Biochemist: The target is a thioesterase from a Flavobacteriales bacterium, possibly just one domain of it. Its sequence: MYQKTHTEFFRIRYGETDRMGYAYYGHYAEFFEVARVEFLRKAGLSYKELEERGFLLPVYSYNVKFYKPAFYDDVITVEVKLTEVKASRLVFGYKTFNQDGIQLNEAQTTLVMVSKENGKPTRIPVFFRKLIFGE

Our starting design is a 73-residue minibinder: NLADLVRAAMAEFGRRLEEAIEEAGGPVALRLEVTFRDAAGRPTHRITFVAQPPTPDDPDVPMTISWRLQPLN

Structure prediction before any mutation:
Amino acid sequence: MYQKTHTEFFRIRYGETDRMGYAYYGHYAEFFEVARVEFLRKAGLSYKELEERGFLLPVYSYNVKFYKPAFYDDVITVEVKLTEVKASRLVFGYKTFNQDGIQLNEAQTTLVMVSKENGKPTRIPVFFRKLIFGE
Amino acid sequence: NLADLVRAAMAEFGRRLEEAIEEAGGPVALRLEVTFRDAAGRPTHRITFVAQPPTPDDPDVPMTISWRLQPLN
Repeated sequence: MYQKTHTEFFRIRYGETDRMGYAYYGHYAEFFEVARVEFLRKAGLSYKELEERGFLLPVYSYNVKFYKPAFYDDVITVEVKLTEVKASRLVFGYKTFNQDGIQLNEAQTTLVMVSKENGKPTRIPVFFRKLIFGE
Repeated sequence: NLADLVRAAMAEFGRRLEEAIEEAGGPVALRLEVTFRDAAGRPTHRITFVAQPPTPDDPDVPMTISWRLQPLN
């Protein structure tokens, strides 16, 4: 999964837009989360399975730059990539495009592996590192 | 758990930002600080949300949203 791109598609719905039909800036956090969750699932690990093994993977930082809006009924493509792996941290990068291939935004999230037992950051477990590097 | 608290805080910031944009008729600066506490009421984490509108003097500075979760000692 490391450095590989995963893609999710979303059709912008009426409830996801303001009165002018522009997708809410804050709603992109949900699009990015869906893309990340599905990326991990495709690589062999759901968030539920991670939690059952005693780990949580909360987001510790988030940043997004918005270049152009999406509108009601657009089909957007969210590309997600695992760009950096540290001892306890994973960094994901995101790019969003409209149906015409125009880039709408780019974003980054930093996630930290956390032990459910004590609530503190912990080393990424071996089974997850194997999935990350395709071992 | 912490992930659920962060997700809820993000949703609240998003709602406040959209309300502020609607009221102003365009992108706005907005800052929201949320403190998470344990059962004893002691602060455990702080999260600061920042929305910054495009910079009028620099066309290459886009609208941005960012936040960072800070553990408290």

Where is the site?

Structural biologist: The binder's third strand pairs with the target strand from Tyr60 to Phe66, while its first helix lies near target Tyr24, Tyr25 and Ala29. Every structure and binding effect here is computed, not measured.

Biochemist: Binder Ile65, in that third strand, packs against target Tyr25 and Phe66 and shares a backbone hydrogen bond with Val64. Is the interaction likely to be reinforced by Ile65Pro?

Structural biologist: No, likely badly undermined. No reliable pose emerges. Proline lacks a backbone NH, so it probably disrupts the strand pairing.

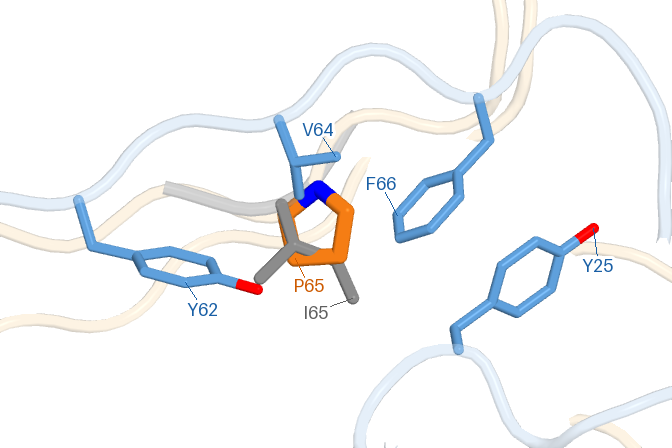
Ile65Pro laid onto the earlier pose, with the old side chain gray, the new one orange and target Tyr25, Tyr62, Val64 and Phe66 blue. Dashes in these pictures mark polar contacts in a single prediction; some don't hold up in repeat predictions, and the text doesn't count them.

Biochemist: Does Ile65Asn, at the same spot, represent an improvement?

Structural biologist: No, a large predicted regression. Asparagine keeps the backbone bond and target Phe66 but loses Tyr25. This aromatic patch seems to need a hydrophobic side chain too.

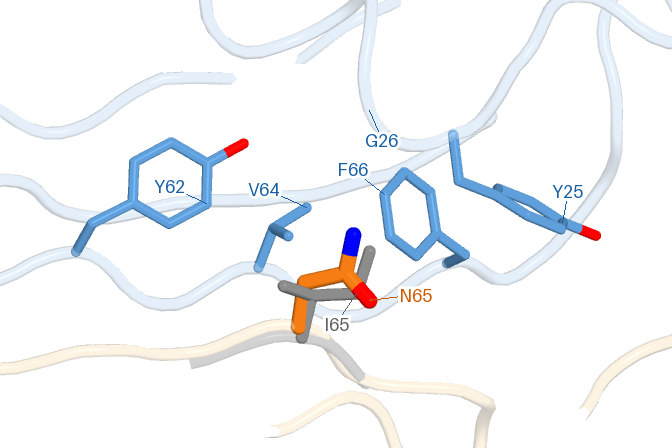
Ile65Asn beside target Tyr25, Val64 and Phe66.

Biochemist: Binder Asn1 grazes target Leu56, helical Glu18 contacts target Tyr24 and Tyr25's backbone, and strand residue Pro62 rests on target Lys65 and Tyr67. Is Asn1Asp/Glu18Phe/Pro62Val predicted to give the target a stronger partner?

Structural biologist: No, an equivalent one in the models. Asp1 makes no lasting contact. Phe18 lies against target Asp18 and Tyr24 without the hydrogen bond to Tyr25, while Val62 gains a backbone bond to target Phe66. Gains and losses may cancel.

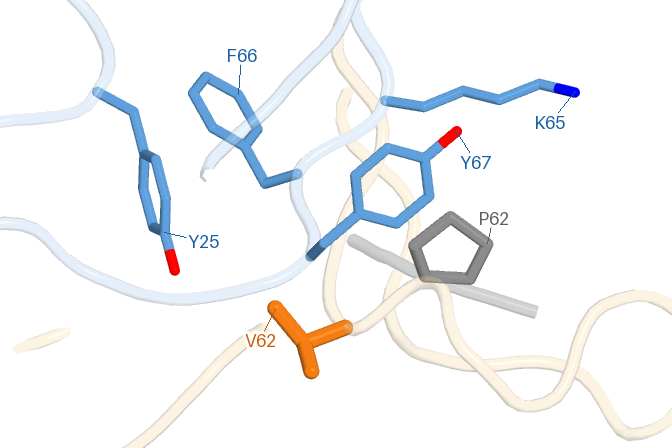
Pro62Val beside target Lys65, Phe66 and Tyr67.

Biochemist: Thr64, in the binder's strand, lies against target Lys65. Rate Thr64Asp.

Structural biologist: Very harmful, most likely. Aspartate still touches the lysine but forms no salt bridge, and binder Met63 loses target Tyr25. Threonine favors strands and aspartate doesn't, which may loosen the pairing.

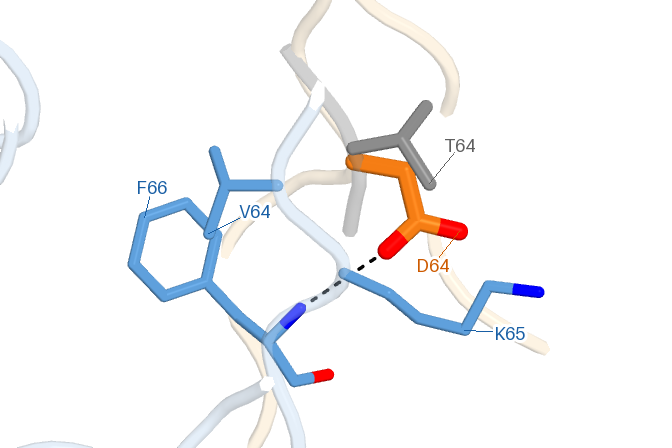
Thr64Asp beside target Val64, Lys65 and Phe66.

Biochemist: Back to binder Glu18, by target Tyr24, and Pro62, by target Lys65 and Tyr67. True or false: Glu18Gln/Pro62Leu is predicted to make a weaker binder.

Structural biologist: False, it is predicted to be stronger, and becomes the incumbent, the design to beat. Gln18 keeps target Tyr24. Leu62 bonds to target Phe66's backbone and reaches Tyr67 and Lys68. Valine makes that bond too, so leucine's reach or the lost charge at position 18 may matter more.

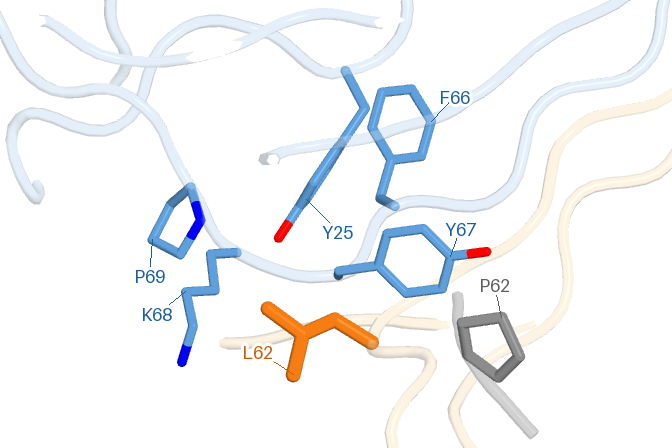
Pro62Leu beside target Phe66, Tyr67 and Lys68, with the old binder laid onto the new pose.

Biochemist: Binder Val6 skims target Val59, and loop residue Asp60 skims target Phe66 and Tyr67. Strand residue Met63 packs against target Tyr25 and Phe66. Would Val6Ile/Asp60Gly/Met63Gln be expected to raise or lower binding?

Structural biologist: Neither; it would likely be unchanged. Ile6 and Gly60 stay peripheral. Gln63 loses the packing with target Phe66 but keeps Tyr25 and its backbone bond, perhaps because it is about methionine's length.

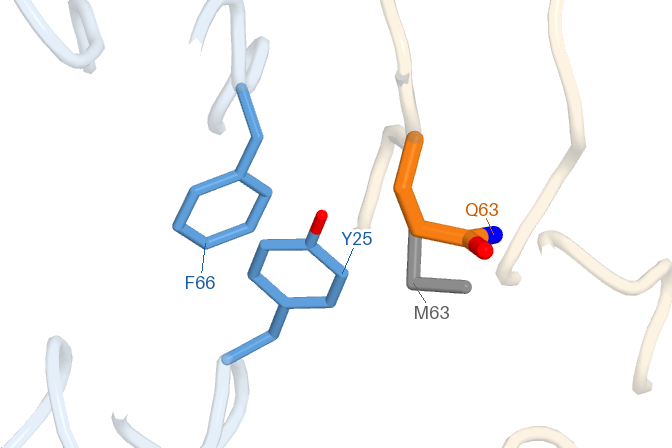
Met63Gln beside target Tyr25 and Phe66.

Biochemist: Met10, in the binder's helix, touches target Ala29 and Tyr62. Is the interaction likely to be reinforced by Met10Ala?

Structural biologist: Yes, likely reinforced, and this mutant is carried forward. Alanine makes no persistent target contact, so contacts don't explain it. Methionine may have crowded the interface, and alanine suits helices.

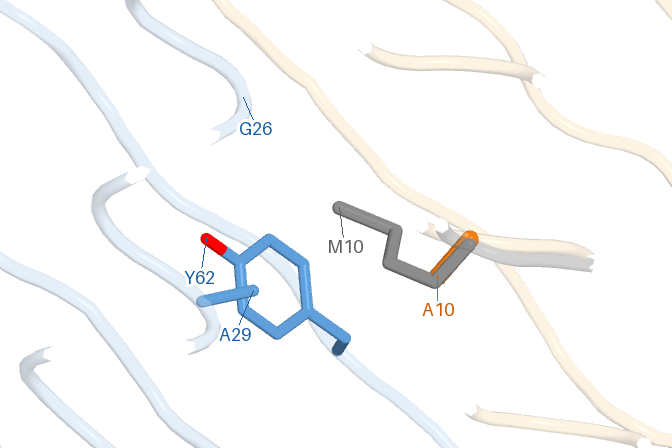
Met10Ala beside target Gly26, Ala29 and Tyr62.

Biochemist: Along the binder's strand, Leu62 meets target Tyr67 and Lys68, Arg68 meets target Ser61, and Leu69 packs and pairs with target Tyr60. Is Leu62Val/Arg68Thr/Leu69Lys an improvement?

Structural biologist: No, a large modelled regression. Val62 trades target Lys68 for Phe66, Thr68 and Lys69 keep their predecessors' partners, and the binder's first three residues lose target Leu56 and Pro58. Lysine may be a poor hydrophobic stand-in, though nothing isolates it.

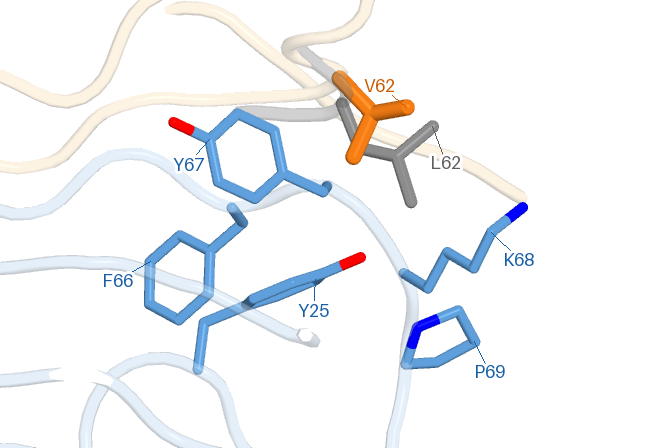
Leu62Val beside target Phe66, Tyr67 and Lys68.

Biochemist: Binder Asp60 is peripheral, Met63 covers target Tyr25 and Phe66, and Leu69 sits on target Tyr60. Is Asp60Lys/Met63Ser/Leu69Ile expected to make a stronger partner?

Structural biologist: No, a much weaker one, by prediction. Lys60 stays peripheral and Ile69 keeps target Tyr60, but Ser63 retains only its backbone bond. Serine is probably too short for those rings, though either other substitution could contribute.

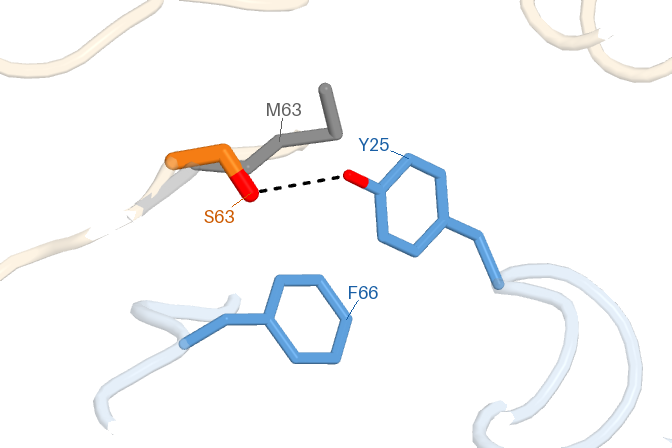
Met63Ser beside target Tyr25 and Phe66.

Biochemist: Helical Gly14 brushes target Gly26. In the binder's strand, Trp67 covers target Val59, Ser61 and Tyr62, and Pro71 brushes target Tyr60. Rate Gly14Met/Trp67Tyr/Pro71Arg.

Structural biologist: Beneficial, most likely, so it becomes the incumbent. Met14 packs against target Gly26, plausibly filling space that two glycines left empty. Tyr67 keeps target Val59 and Tyr62, and Arg71 reaches target Pro121. The credit can't be divided.

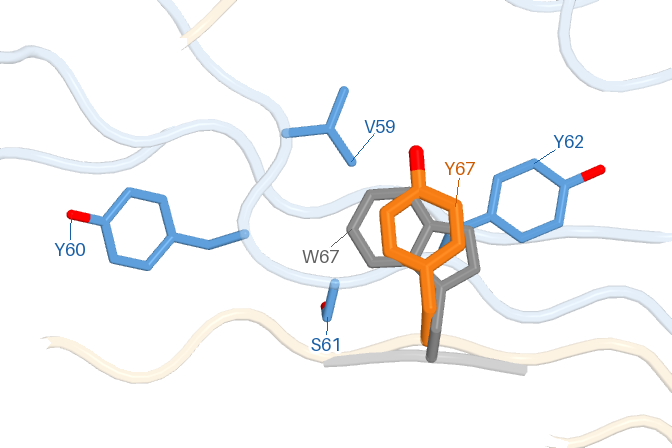
Trp67Tyr beside target Val59, Tyr60, Ser61 and Tyr62.

Biochemist: Binder Gln18 touches target Tyr24, and binder Tyr67 touches target Val59 and Tyr62. True or false: Gln18Arg/Tyr67Trp weakens predicted binding.

Structural biologist: True, in the predictions. Arg18 keeps target Tyr24 and Trp67 adds target Tyr60 and Ser61, yet the binder's N-terminus loses target Leu56 and Pro58. The bigger ring may displace it, or arginine may be responsible.

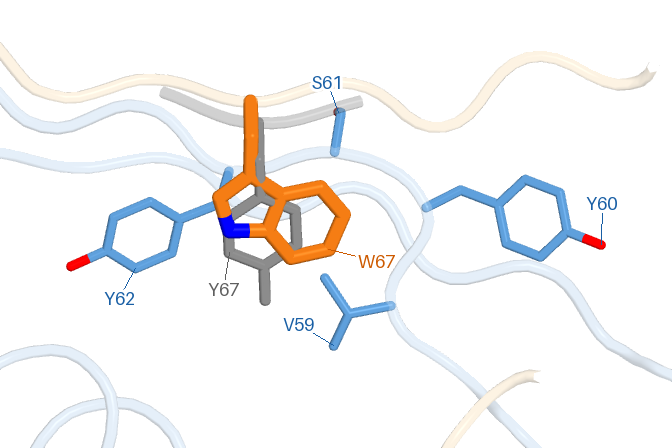
Tyr67Trp beside target Val59, Tyr60, Ser61 and Tyr62.

Biochemist: Binder Asn1 now hydrogen-bonds to target Glu51 and touches Leu56, while Leu62 rests on target Tyr67 and Lys68. Would Asn1His/Leu62Tyr be predicted to raise or lower binding?

Structural biologist: Lower it, most likely. His1 loses the bond to target Glu51. Tyr62 adds target Tyr25, Phe66 and Pro69, but binder Ile65 loses target Tyr62. The lost bond or crowding by the ring may outweigh the additions.

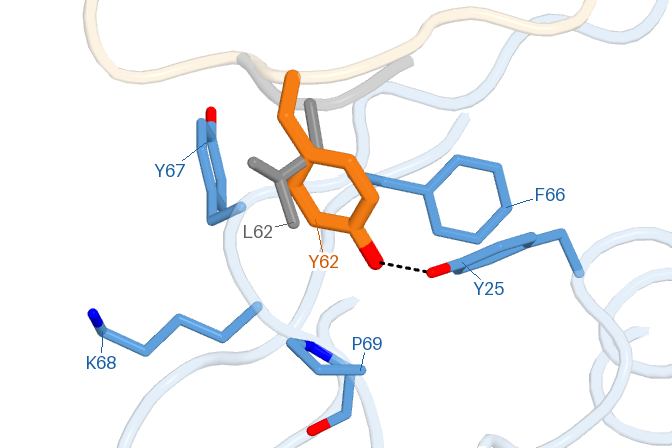
Leu62Tyr beside target Tyr25, Phe66, Tyr67, Lys68 and Pro69.

Biochemist: Take binder Leu62 again, with Leu69 on target Tyr60. Is the interaction likely to be reinforced by Leu62Ile/Leu69Tyr?

Structural biologist: No, likely severely undermined. Ile62 adds target Tyr25 and Phe66, and Tyr69 adds target Val59, so contacts don't explain it. Still, every mutant so far that replaces Leu69 fares badly, hinting that leucine's shape matters.

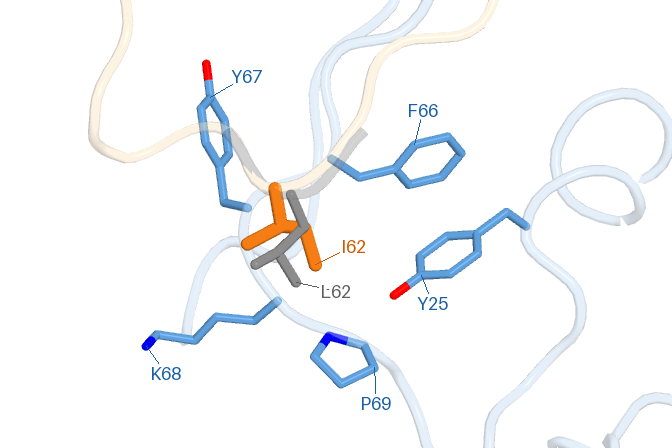
Leu62Ile beside target Tyr25, Phe66, Tyr67 and Lys68.

Biochemist: Helical Glu22 touches target Asp18, and binder Arg68 now only grazes target Tyr60 and Ser61. Is Glu22Asn/Arg68Thr an improvement?

Structural biologist: No; computed binding is neither better nor worse. Asn22 only skims target Asp18 and Arg19, and Thr68 stays marginal. That suggests Arg68Thr wasn't the trouble in the earlier triple mutant.

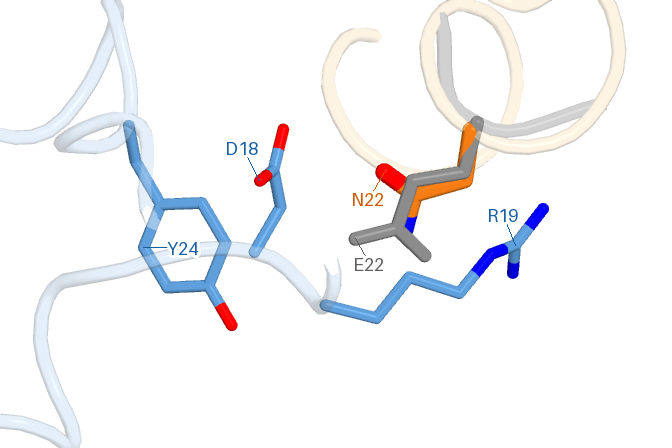
Glu22Asn beside target Asp18, Arg19 and Tyr24.

Biochemist: Binder Asp60 skims target Phe66 and Tyr67, with Leu62 on Tyr67 and Lys68. Is Asp60Glu/Leu62Ile predicted to make a stronger partner?

Structural biologist: No, an equivalent one, as modelled. Glu60 stays peripheral, and Ile62 again adds target Tyr25 and Phe66. Since isoleucine is tolerated here, Leu69Tyr probably caused the earlier drop.

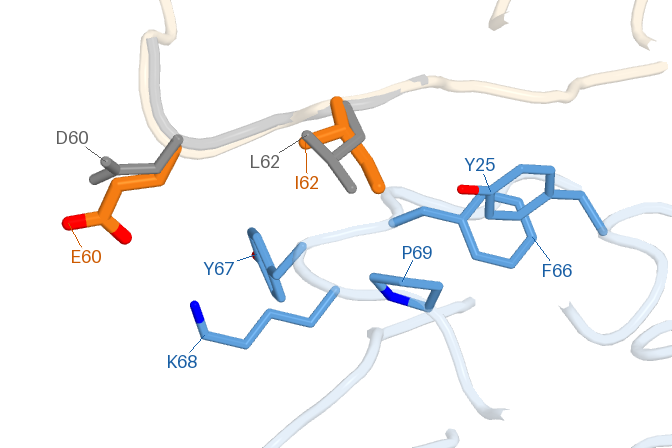
Leu62Ile, made with Asp60Glu, beside target Tyr25, Phe66, Tyr67 and Lys68.

Biochemist: Binder Gln18 touches target Tyr24, and strand residue Ser66 touches target Asn63. Rate Gln18Asp/Ser66His.

Structural biologist: Neutral, most likely. His66 keeps target Asn63, and the new aspartate hydrogen-bonds to the backbone of target Tyr25, Gly26 and His27. The cost of stripping water from its charge may offset those bonds.

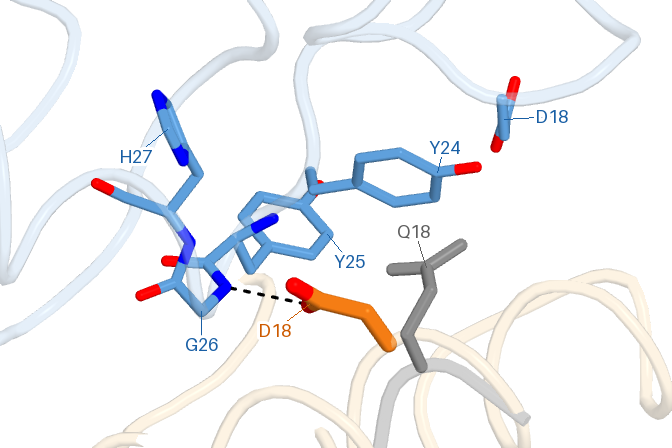
Gln18Asp beside target Tyr24, Tyr25, Gly26 and His27.

Biochemist: Which design is best overall?

Structural biologist: The one carrying Met10Ala/Gly14Met/Glu18Gln/Pro62Leu/Trp67Tyr/Pro71Arg, predicted to bind far better than the start, with a confidently modelled interface: NLADLVRAAAAEFMRRLQEAIEEAGGPVALRLEVTFRDAAGRPTHRITFVAQPPTPDDPDVLMTISYRLQRLN

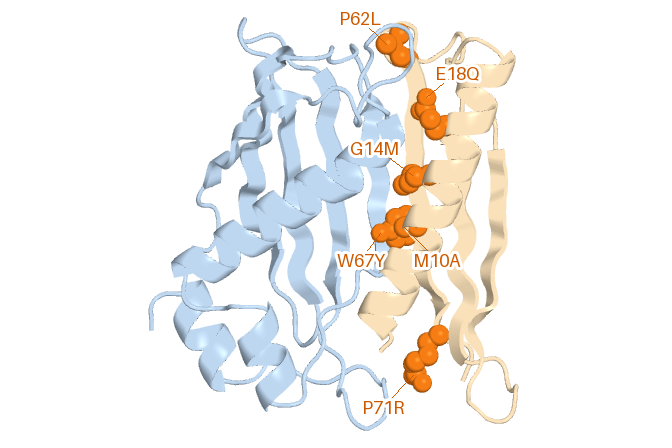
The final complex, with the target pale blue, the binder pale orange and side chains that differ from the start as orange spheres.

Biochemist: So what does this target want?

Structural biologist: The predictions favor a binder strand paired with target Tyr60 through Phe66. Along it, they favor leucine or isoleucine at 62, a long side chain at 63 to reach target Tyr25, threonine at 64, hydrophobic Ile65 against the aromatic patch, and Leu69 on target Tyr60. In the helix they favor small Ala10. Met14, Tyr67 and Arg71 help as a set, and Asn1 seems worth keeping for target Glu51. Binder positions 22, 60, 66 and 68 look permissive.

They argue against proline or asparagine at 65, aspartate at 64 and, less certainly, serine at 63 or replacing Leu69. Bulkier residues that merely add contacts, such as tyrosine at 62 or 69, bring no predicted gain in these mutants.